Student: What is the starting design, and how does it sit?

Tutor: It is a nanobody against a phage tail assembly protein from Burkholderiales. Structures and outcomes here are computed predictions, and real binding may differ.

Target: MAIKKGNAPKTIPAKLTIKGQGETNALNLTYRNLKSTEFKDFVESLQGKKDPFYPSVAVHIVAEWDTDYSLSIEGMQELEDERPGTLRAIIEGFHKSRQFALEKN

Starting nanobody: QVQLAESGGGLVQPGGSLRLSCSASGGISIILIMGWYRQAPGKQRELVASIFMQGPVSTNYADSVKGRFTISRDNVEKRVYLEMNNLKPEDTAVYYCNALSVGGDYWGQGTQVTVSS

A model of the two together, with the target as the first chain:
């Protein structure tokens, strides 16, 4: 499919591998494929606000997922509290899923 | 645009300690997460430790380094550190500083850590 104005996907499915606590678990989710300027503006808008920074970012970028934690500030806080490092994995996966890489091999 | 400078690698004996340092400089891009990855010859690059750069400190470690390594930050000097204690031969690798900003994913050039008798 050729690249044309406005035809970038609106969402991106991803499968994250969460390693820790002696386990390896999958987290399947769908990211909102925000424009780079939209994501930058959102993160800047969080400065000075009372909401928790990283849960707010995660709620903003995740459209749906396959876990029973709620897609909310509270759900992201609970998930991170029980499995530290999960918010990092979610945010890292957002950037990796959106980066276009040329096919090699 | 973020530029990363690493230091502190070297050769140590098993049981020894090293402290890696990484300083971030450059534009006004917000840095979300910084961390350390490592890559041994013939292996894939793996996460060692990460730290949130915004809000309260929050850290994460690979299982293989928990209790031995400590990541910390100095927001005034825009630095992160990796204090590595009780080093083992399997910790031998090139260690890379990484910064995940809103504008992109940035990597240092790497610093060699060698743990050998």

Numbering is sequential along each chain. The binder's CDR1 and CDR3 loops rest on a largely helical target surface, including Phe39, Val43 and Ile91. The backbones of binder Leu32, Met53 and Gln54 hydrogen-bond to target Tyr54, while framework Tyr37 and Leu47 meet target Glu92 and Arg88, respectively.

Student: What happens when the binder changes leucine 32 to phenylalanine, methionine 53 to isoleucine and serine 101 to glutamine?

Tutor: Predicted binding is much weaker. In CDR1, Phe32 adds contacts with target Val43 and Ile91, but neighbouring Ile33 loses its own with Ile91, and binder Asp105 nears the like-charged target Glu92. The ring may crowd the site, though no mutation is isolated.

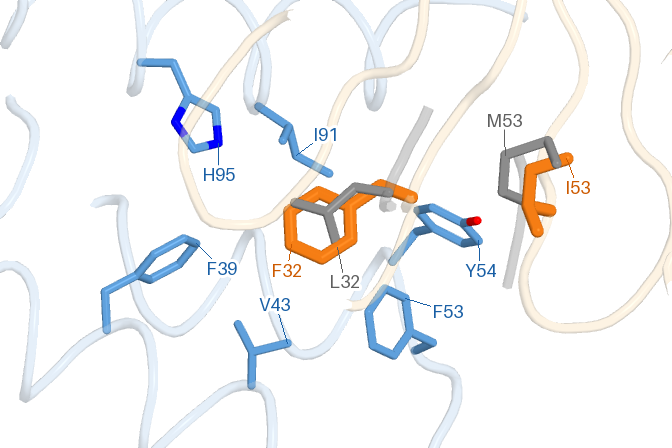
Leucine 32 to phenylalanine and methionine 53 to isoleucine, with old side chains gray, new ones orange and target residues, including Phe39, Tyr54 and Ile91, blue. Only one of the repeated predictions is pictured each time, with dashes for its possible hydrogen bonds; a bond that most other predictions lack is treated as absent in the text.

Student: And glutamine 54 to leucine, serine 58 to asparagine and aspartate 105 to glutamate?

Tutor: The modelled interface improves, making this candidate the baseline. In CDR2, Leu54 keeps glutamine's contacts while offering a greasier surface to target Phe53 and Tyr54, and Asn58 gains a hydrogen bond to target Glu80. In CDR3, the longer Glu105 forms a salt bridge with target Lys96, despite lying near Glu92. Any of these could help.

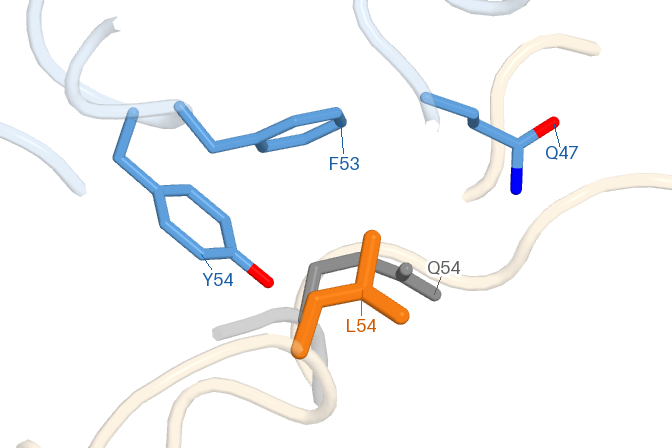
Glutamine 54 to leucine beside target Phe53 and Tyr54.

Student: What about leucine 32 to tyrosine, phenylalanine 52 to tryptophan and serine 101 to glutamine?

Tutor: Predicted binding is far weaker, with no reliable placement of the binder. Leu32 and Phe52 lie against target Phe53 and Tyr54, respectively, so enlarging both might overfill that region.

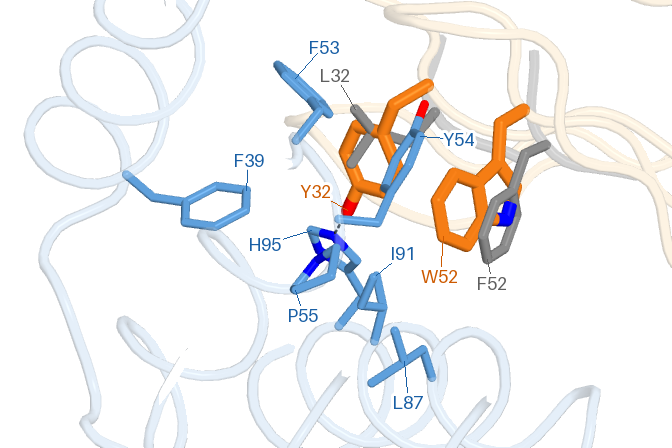
Leucine 32 to tyrosine and phenylalanine 52 to tryptophan near target Phe53, Tyr54 and Leu87.

Student: Leucine 32 to lysine, phenylalanine 52 to alanine and leucine 100 to lysine?

Tutor: The modelled interface deteriorates sharply, and the pose becomes uncertain. Two hydrophobic contact residues become charged, and alanine removes the ring lying against target Tyr54 and Leu87. Each is plausibly costly.

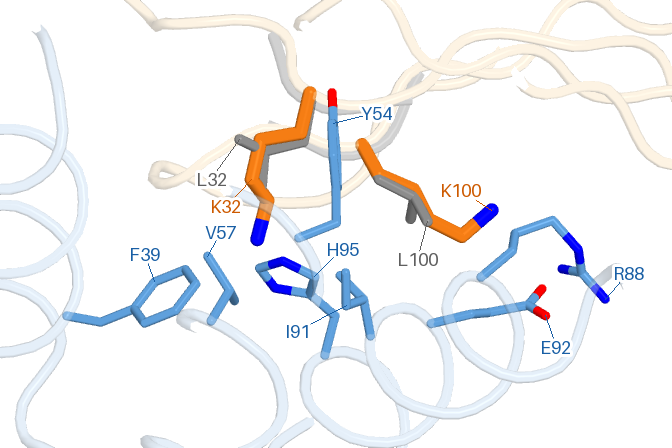
Leucine 32 to lysine and leucine 100 to lysine, overlaid on the baseline pose near target Phe39, Ile91 and Glu92.

Student: Isoleucine 30 to glycine, leucine 54 to arginine and valine 57 to proline?

Tutor: Predicted binding is about the same, so the baseline stays. Gly30 gives up contact with target Val43 and Glu44, suggesting it is dispensable. Arg54 preserves leucine's packing and backbone hydrogen bond, perhaps helped by its long aliphatic stem. Position 57 makes no lasting contact either way.

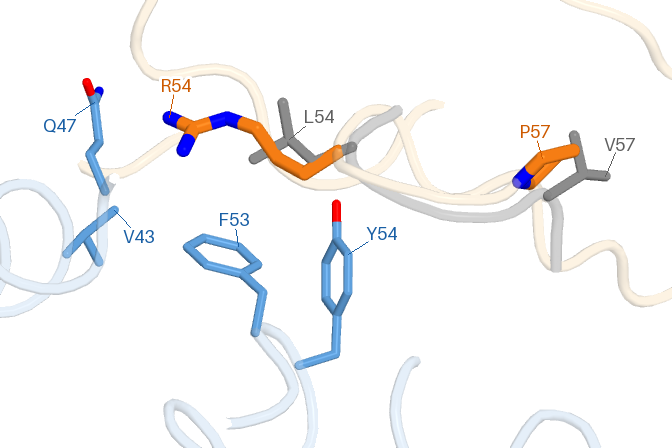
Leucine 54 to arginine and valine 57 to proline, with target Phe53 and Tyr54.

Student: Isoleucine 30 to glycine, phenylalanine 52 to tyrosine and leucine 100 to isoleucine?

Tutor: The modelled interface is essentially level with the baseline. Tyr52 still meets target Tyr54, though not Leu87, and Ile100 still meets target Glu92. The Asn58 hydrogen bond and Glu105 salt bridge disappear, so neither looks indispensable.

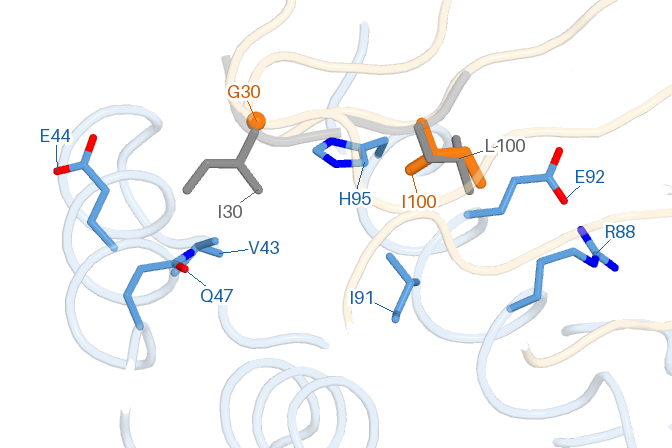
Isoleucine 30 to glycine and leucine 100 to isoleucine near target Val43, Glu44 and Glu92.

Student: Serine 50 to arginine, phenylalanine 52 to asparagine and leucine 100 to isoleucine?

Tutor: Predicted binding becomes much weaker, and no dependable pose emerges. Ile100 is tolerated in the previous candidate, so suspicion falls on losing the ring at 52 or placing arginine where CDR2's small Ser50 touches target Arg88.

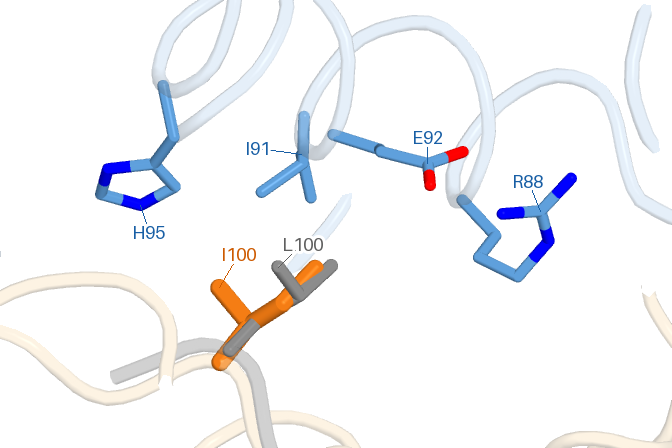
Leucine 100 to isoleucine, overlaid on the baseline pose near target Ile91, Glu92 and His95.

Student: Isoleucine 30 to histidine, leucine 32 to valine and serine 50 to tyrosine?

Tutor: The modelled interface deteriorates badly, leaving the binder's position unresolved. Valine may be too short to reach target Phe53, or tyrosine too bulky beside target Arg88.

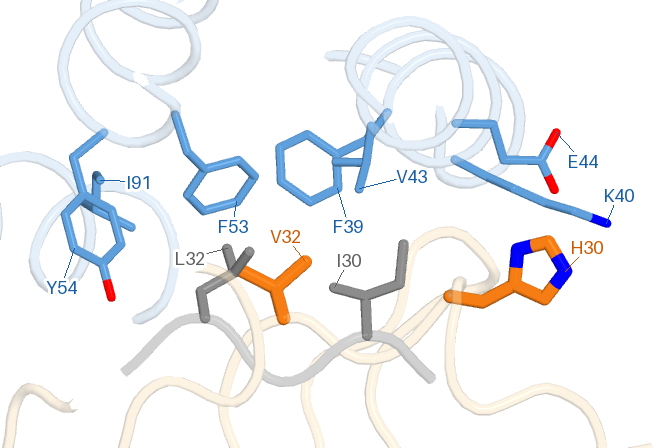
Isoleucine 30 to histidine and leucine 32 to valine near target Val43, Glu44 and Phe53.

Student: Serine 50 to asparagine, serine 101 to threonine and glutamate 105 to glutamine?

Tutor: Predicted binding is far weaker, without a trustworthy pose. Neutral Gln105 cannot form the salt bridge to target Lys96, but that loss is tolerated elsewhere. Enlarging Ser50, or branching at Ser101, whose backbone bonds to target His95, may matter more.

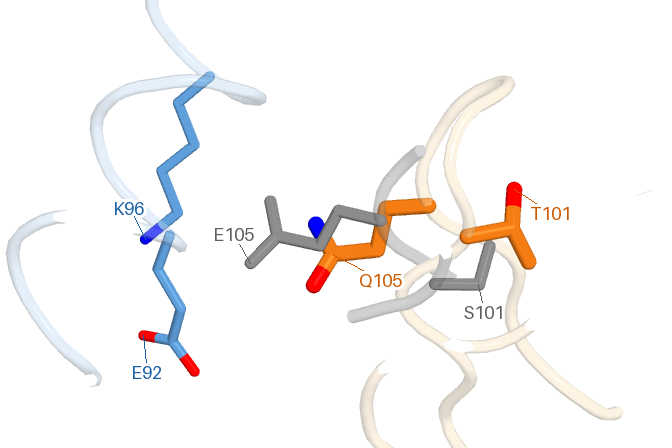
Glutamate 105 to glutamine and serine 101 to threonine, with target Glu92 and Lys96.

Student: Isoleucine 30 to threonine and leucine 54 to isoleucine?

Tutor: The modelled interface deteriorates. Thr30 loses contact with the target, as glycine does without evident cost. Ile54 keeps leucine's contacts, but the binder's links to target Glu80, Leu87 and Lys96 vanish. Branching near the backbone might shift CDR2, though the contacts don't settle the cause.

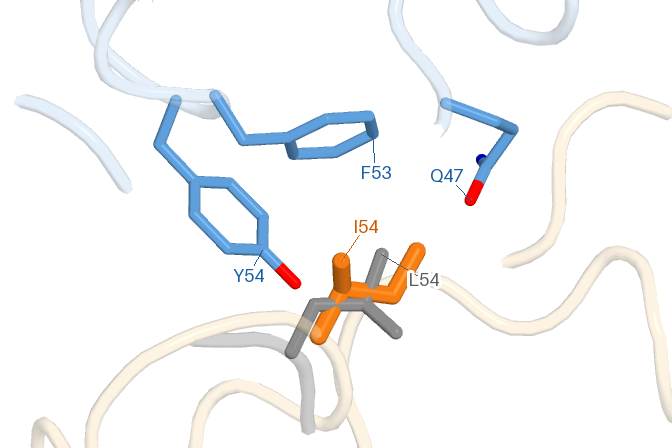
Leucine 54 to isoleucine beside target Phe53 and Tyr54.

Student: Phenylalanine 52 to tyrosine and valine 102 to lysine?

Tutor: Predicted binding is much weaker, and the binder finds no convincing position. Since Tyr52 is tolerated earlier, Lys102 is the likelier cause. CDR3's Val102 nestles against target Phe39, Lys40 and Val43, where a lysine would face both hydrophobic surface and like charge.

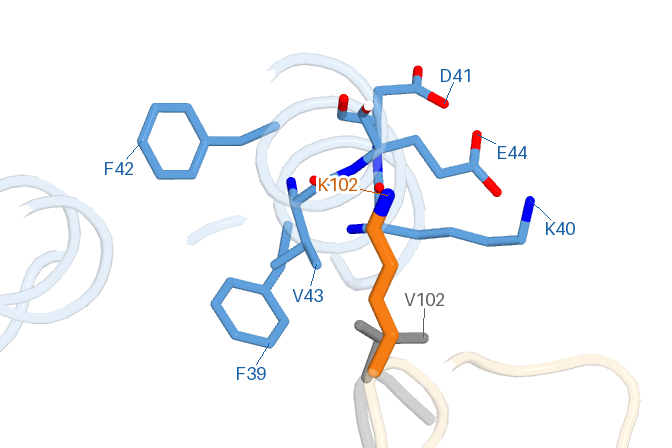
Valine 102 to lysine, overlaid on the baseline pose near target Phe39, Lys40 and Val43.

Student: Serine 50 to aspartate, serine 101 to asparagine and glutamate 105 to aspartate?

Tutor: The modelled interface deteriorates greatly. Asp50 gains a salt bridge with target Arg88, but the shorter Asp105 loses target Lys96 while staying near Glu92. Binder Ile33 loses target Tyr54 and Ile91, and Tyr37 loses its hydrogen bond to Glu92. One attractive charge pair apparently cannot offset the wider disruption.

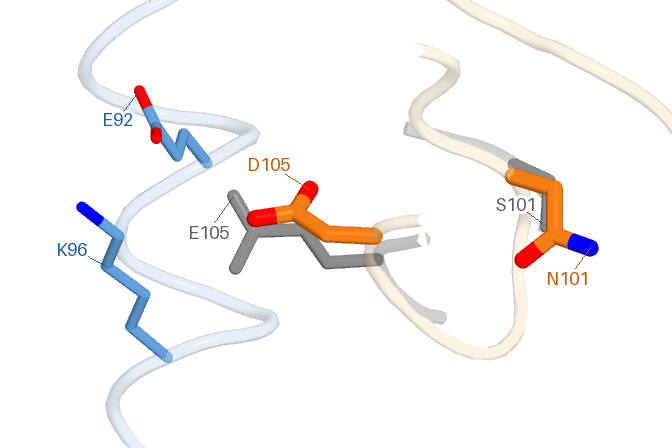
Glutamate 105 to aspartate and serine 101 to asparagine, with target Glu92 and Lys96.

Student: Isoleucine 28 to threonine and leucine 32 to methionine?

Tutor: Predicted binding hardly changes, and the baseline stands. Position 28 stays off the interface. Flexible, hydrophobic Met32 keeps leucine's contacts and adds target Phe39, while binder Phe52 loses target Leu87.

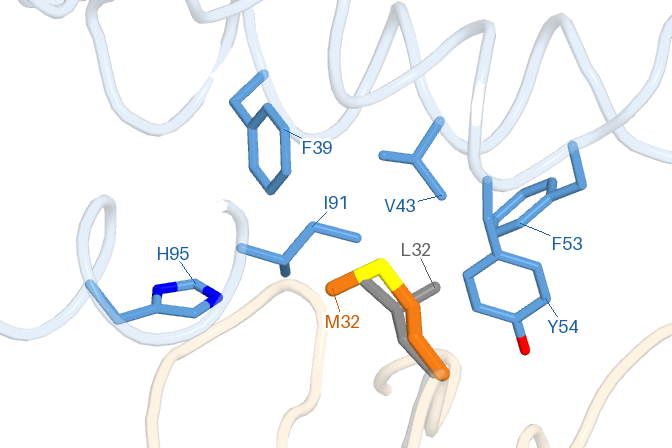
Leucine 32 to methionine near target Phe39, Phe53 and Tyr54.

Student: Leucine 32 to phenylalanine and phenylalanine 52 to leucine?

Tutor: The modelled interface deteriorates severely, with no credible pose. Swapping the residues preserves overall hydrophobicity, so shape probably matters beside target Phe53 and Tyr54.

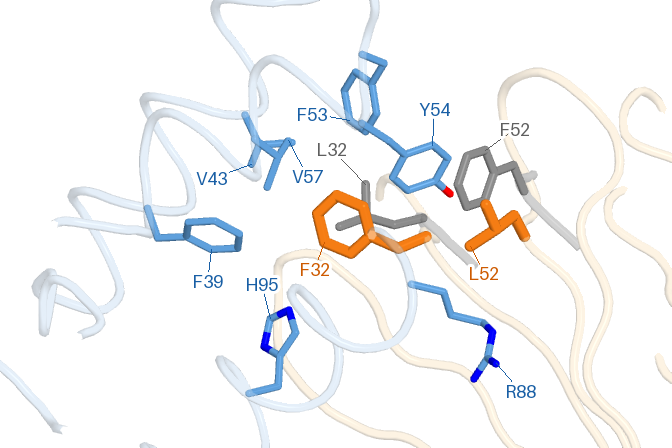
Leucine 32 to phenylalanine and phenylalanine 52 to leucine near target Phe39, Phe53 and Tyr54.

Student: Phenylalanine 52 to tryptophan and glycine 55 to serine?

Tutor: Predicted binding is stronger, and this becomes the baseline. The broader Trp52 keeps target Tyr54 and Leu87 and reaches Glu80. Ser55 newly grazes target Phe53 and Tyr54, while binder Ile33 loses target Ile91. The ring plausibly helps, which points to Tyr32 or Gln101 as the trouble in the earlier tryptophan candidate.

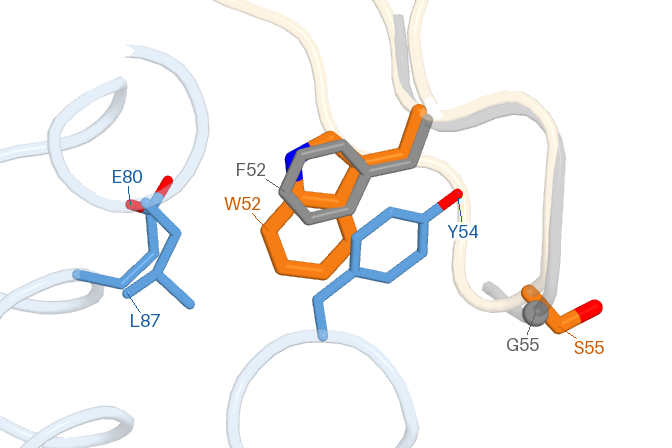
Phenylalanine 52 to tryptophan and glycine 55 to serine near target Tyr54, Glu80 and Leu87.

Student: Isoleucine 31 to leucine, serine 101 to glutamate and glycine 103 to asparagine?

Tutor: The modelled interface improves, so these mutations are kept. Position 31 remains without steady contact, Glu101 retains serine's backbone hydrogen bond to target His95, and Asn103 brushes target Lys40 as well as His95. Such small contact changes don't explain the gain.

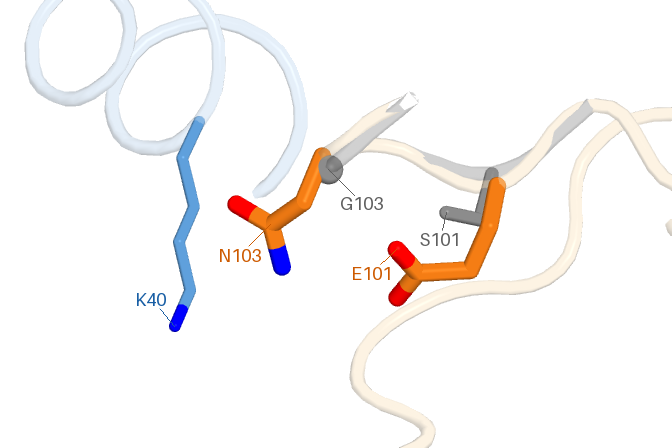
Serine 101 to glutamate and glycine 103 to asparagine, with target Lys40.

Student: Which design comes out best?

Tutor: That one, with a confidently modelled interface and far stronger predicted binding than the start. It carries Leu31, Trp52, Leu54, Ser55, Asn58, Glu101, Asn103 and Glu105.

Final nanobody: QVQLAESGGGLVQPGGSLRLSCSASGGISILLIMGWYRQAPGKQRELVASIWMLSPVNTNYADSVKGRFTISRDNVEKRVYLEMNNLKPEDTAVYYCNALEVNGEYWGQGTQVTVSS

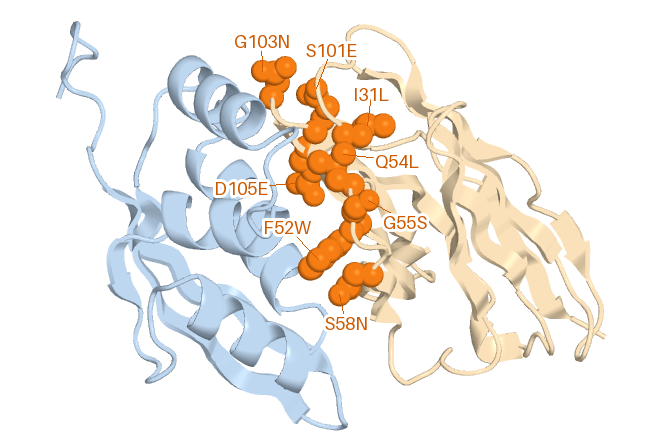
The final complex, with the target pale blue, the binder pale orange and side chains that differ from the start as orange spheres.

Student: What does this target want from a binder?

Tutor: The predictions favor backbone hydrogen bonds from binder positions 32, 53 and 54 to target Tyr54, surrounded by well-fitted hydrophobic side chains. That means leucine or methionine at 32, an aromatic at 52, preferably tryptophan, and leucine or arginine at 54. In CDR3, they favor leucine or isoleucine at 100, valine at 102 against target Phe39 and Val43, and glutamate at 105 within reach of target Lys96. Small Ser50 suits target Arg88, with the unmutated Ile33, Tyr37 and Leu47 around it, while position 30 seems more forgiving.

They disfavor rings at 32, losing the ring at 52, replacing Ser50, and lysine at 32, 100 or 102. Because every candidate combines mutations, these preferences for single positions remain inferences.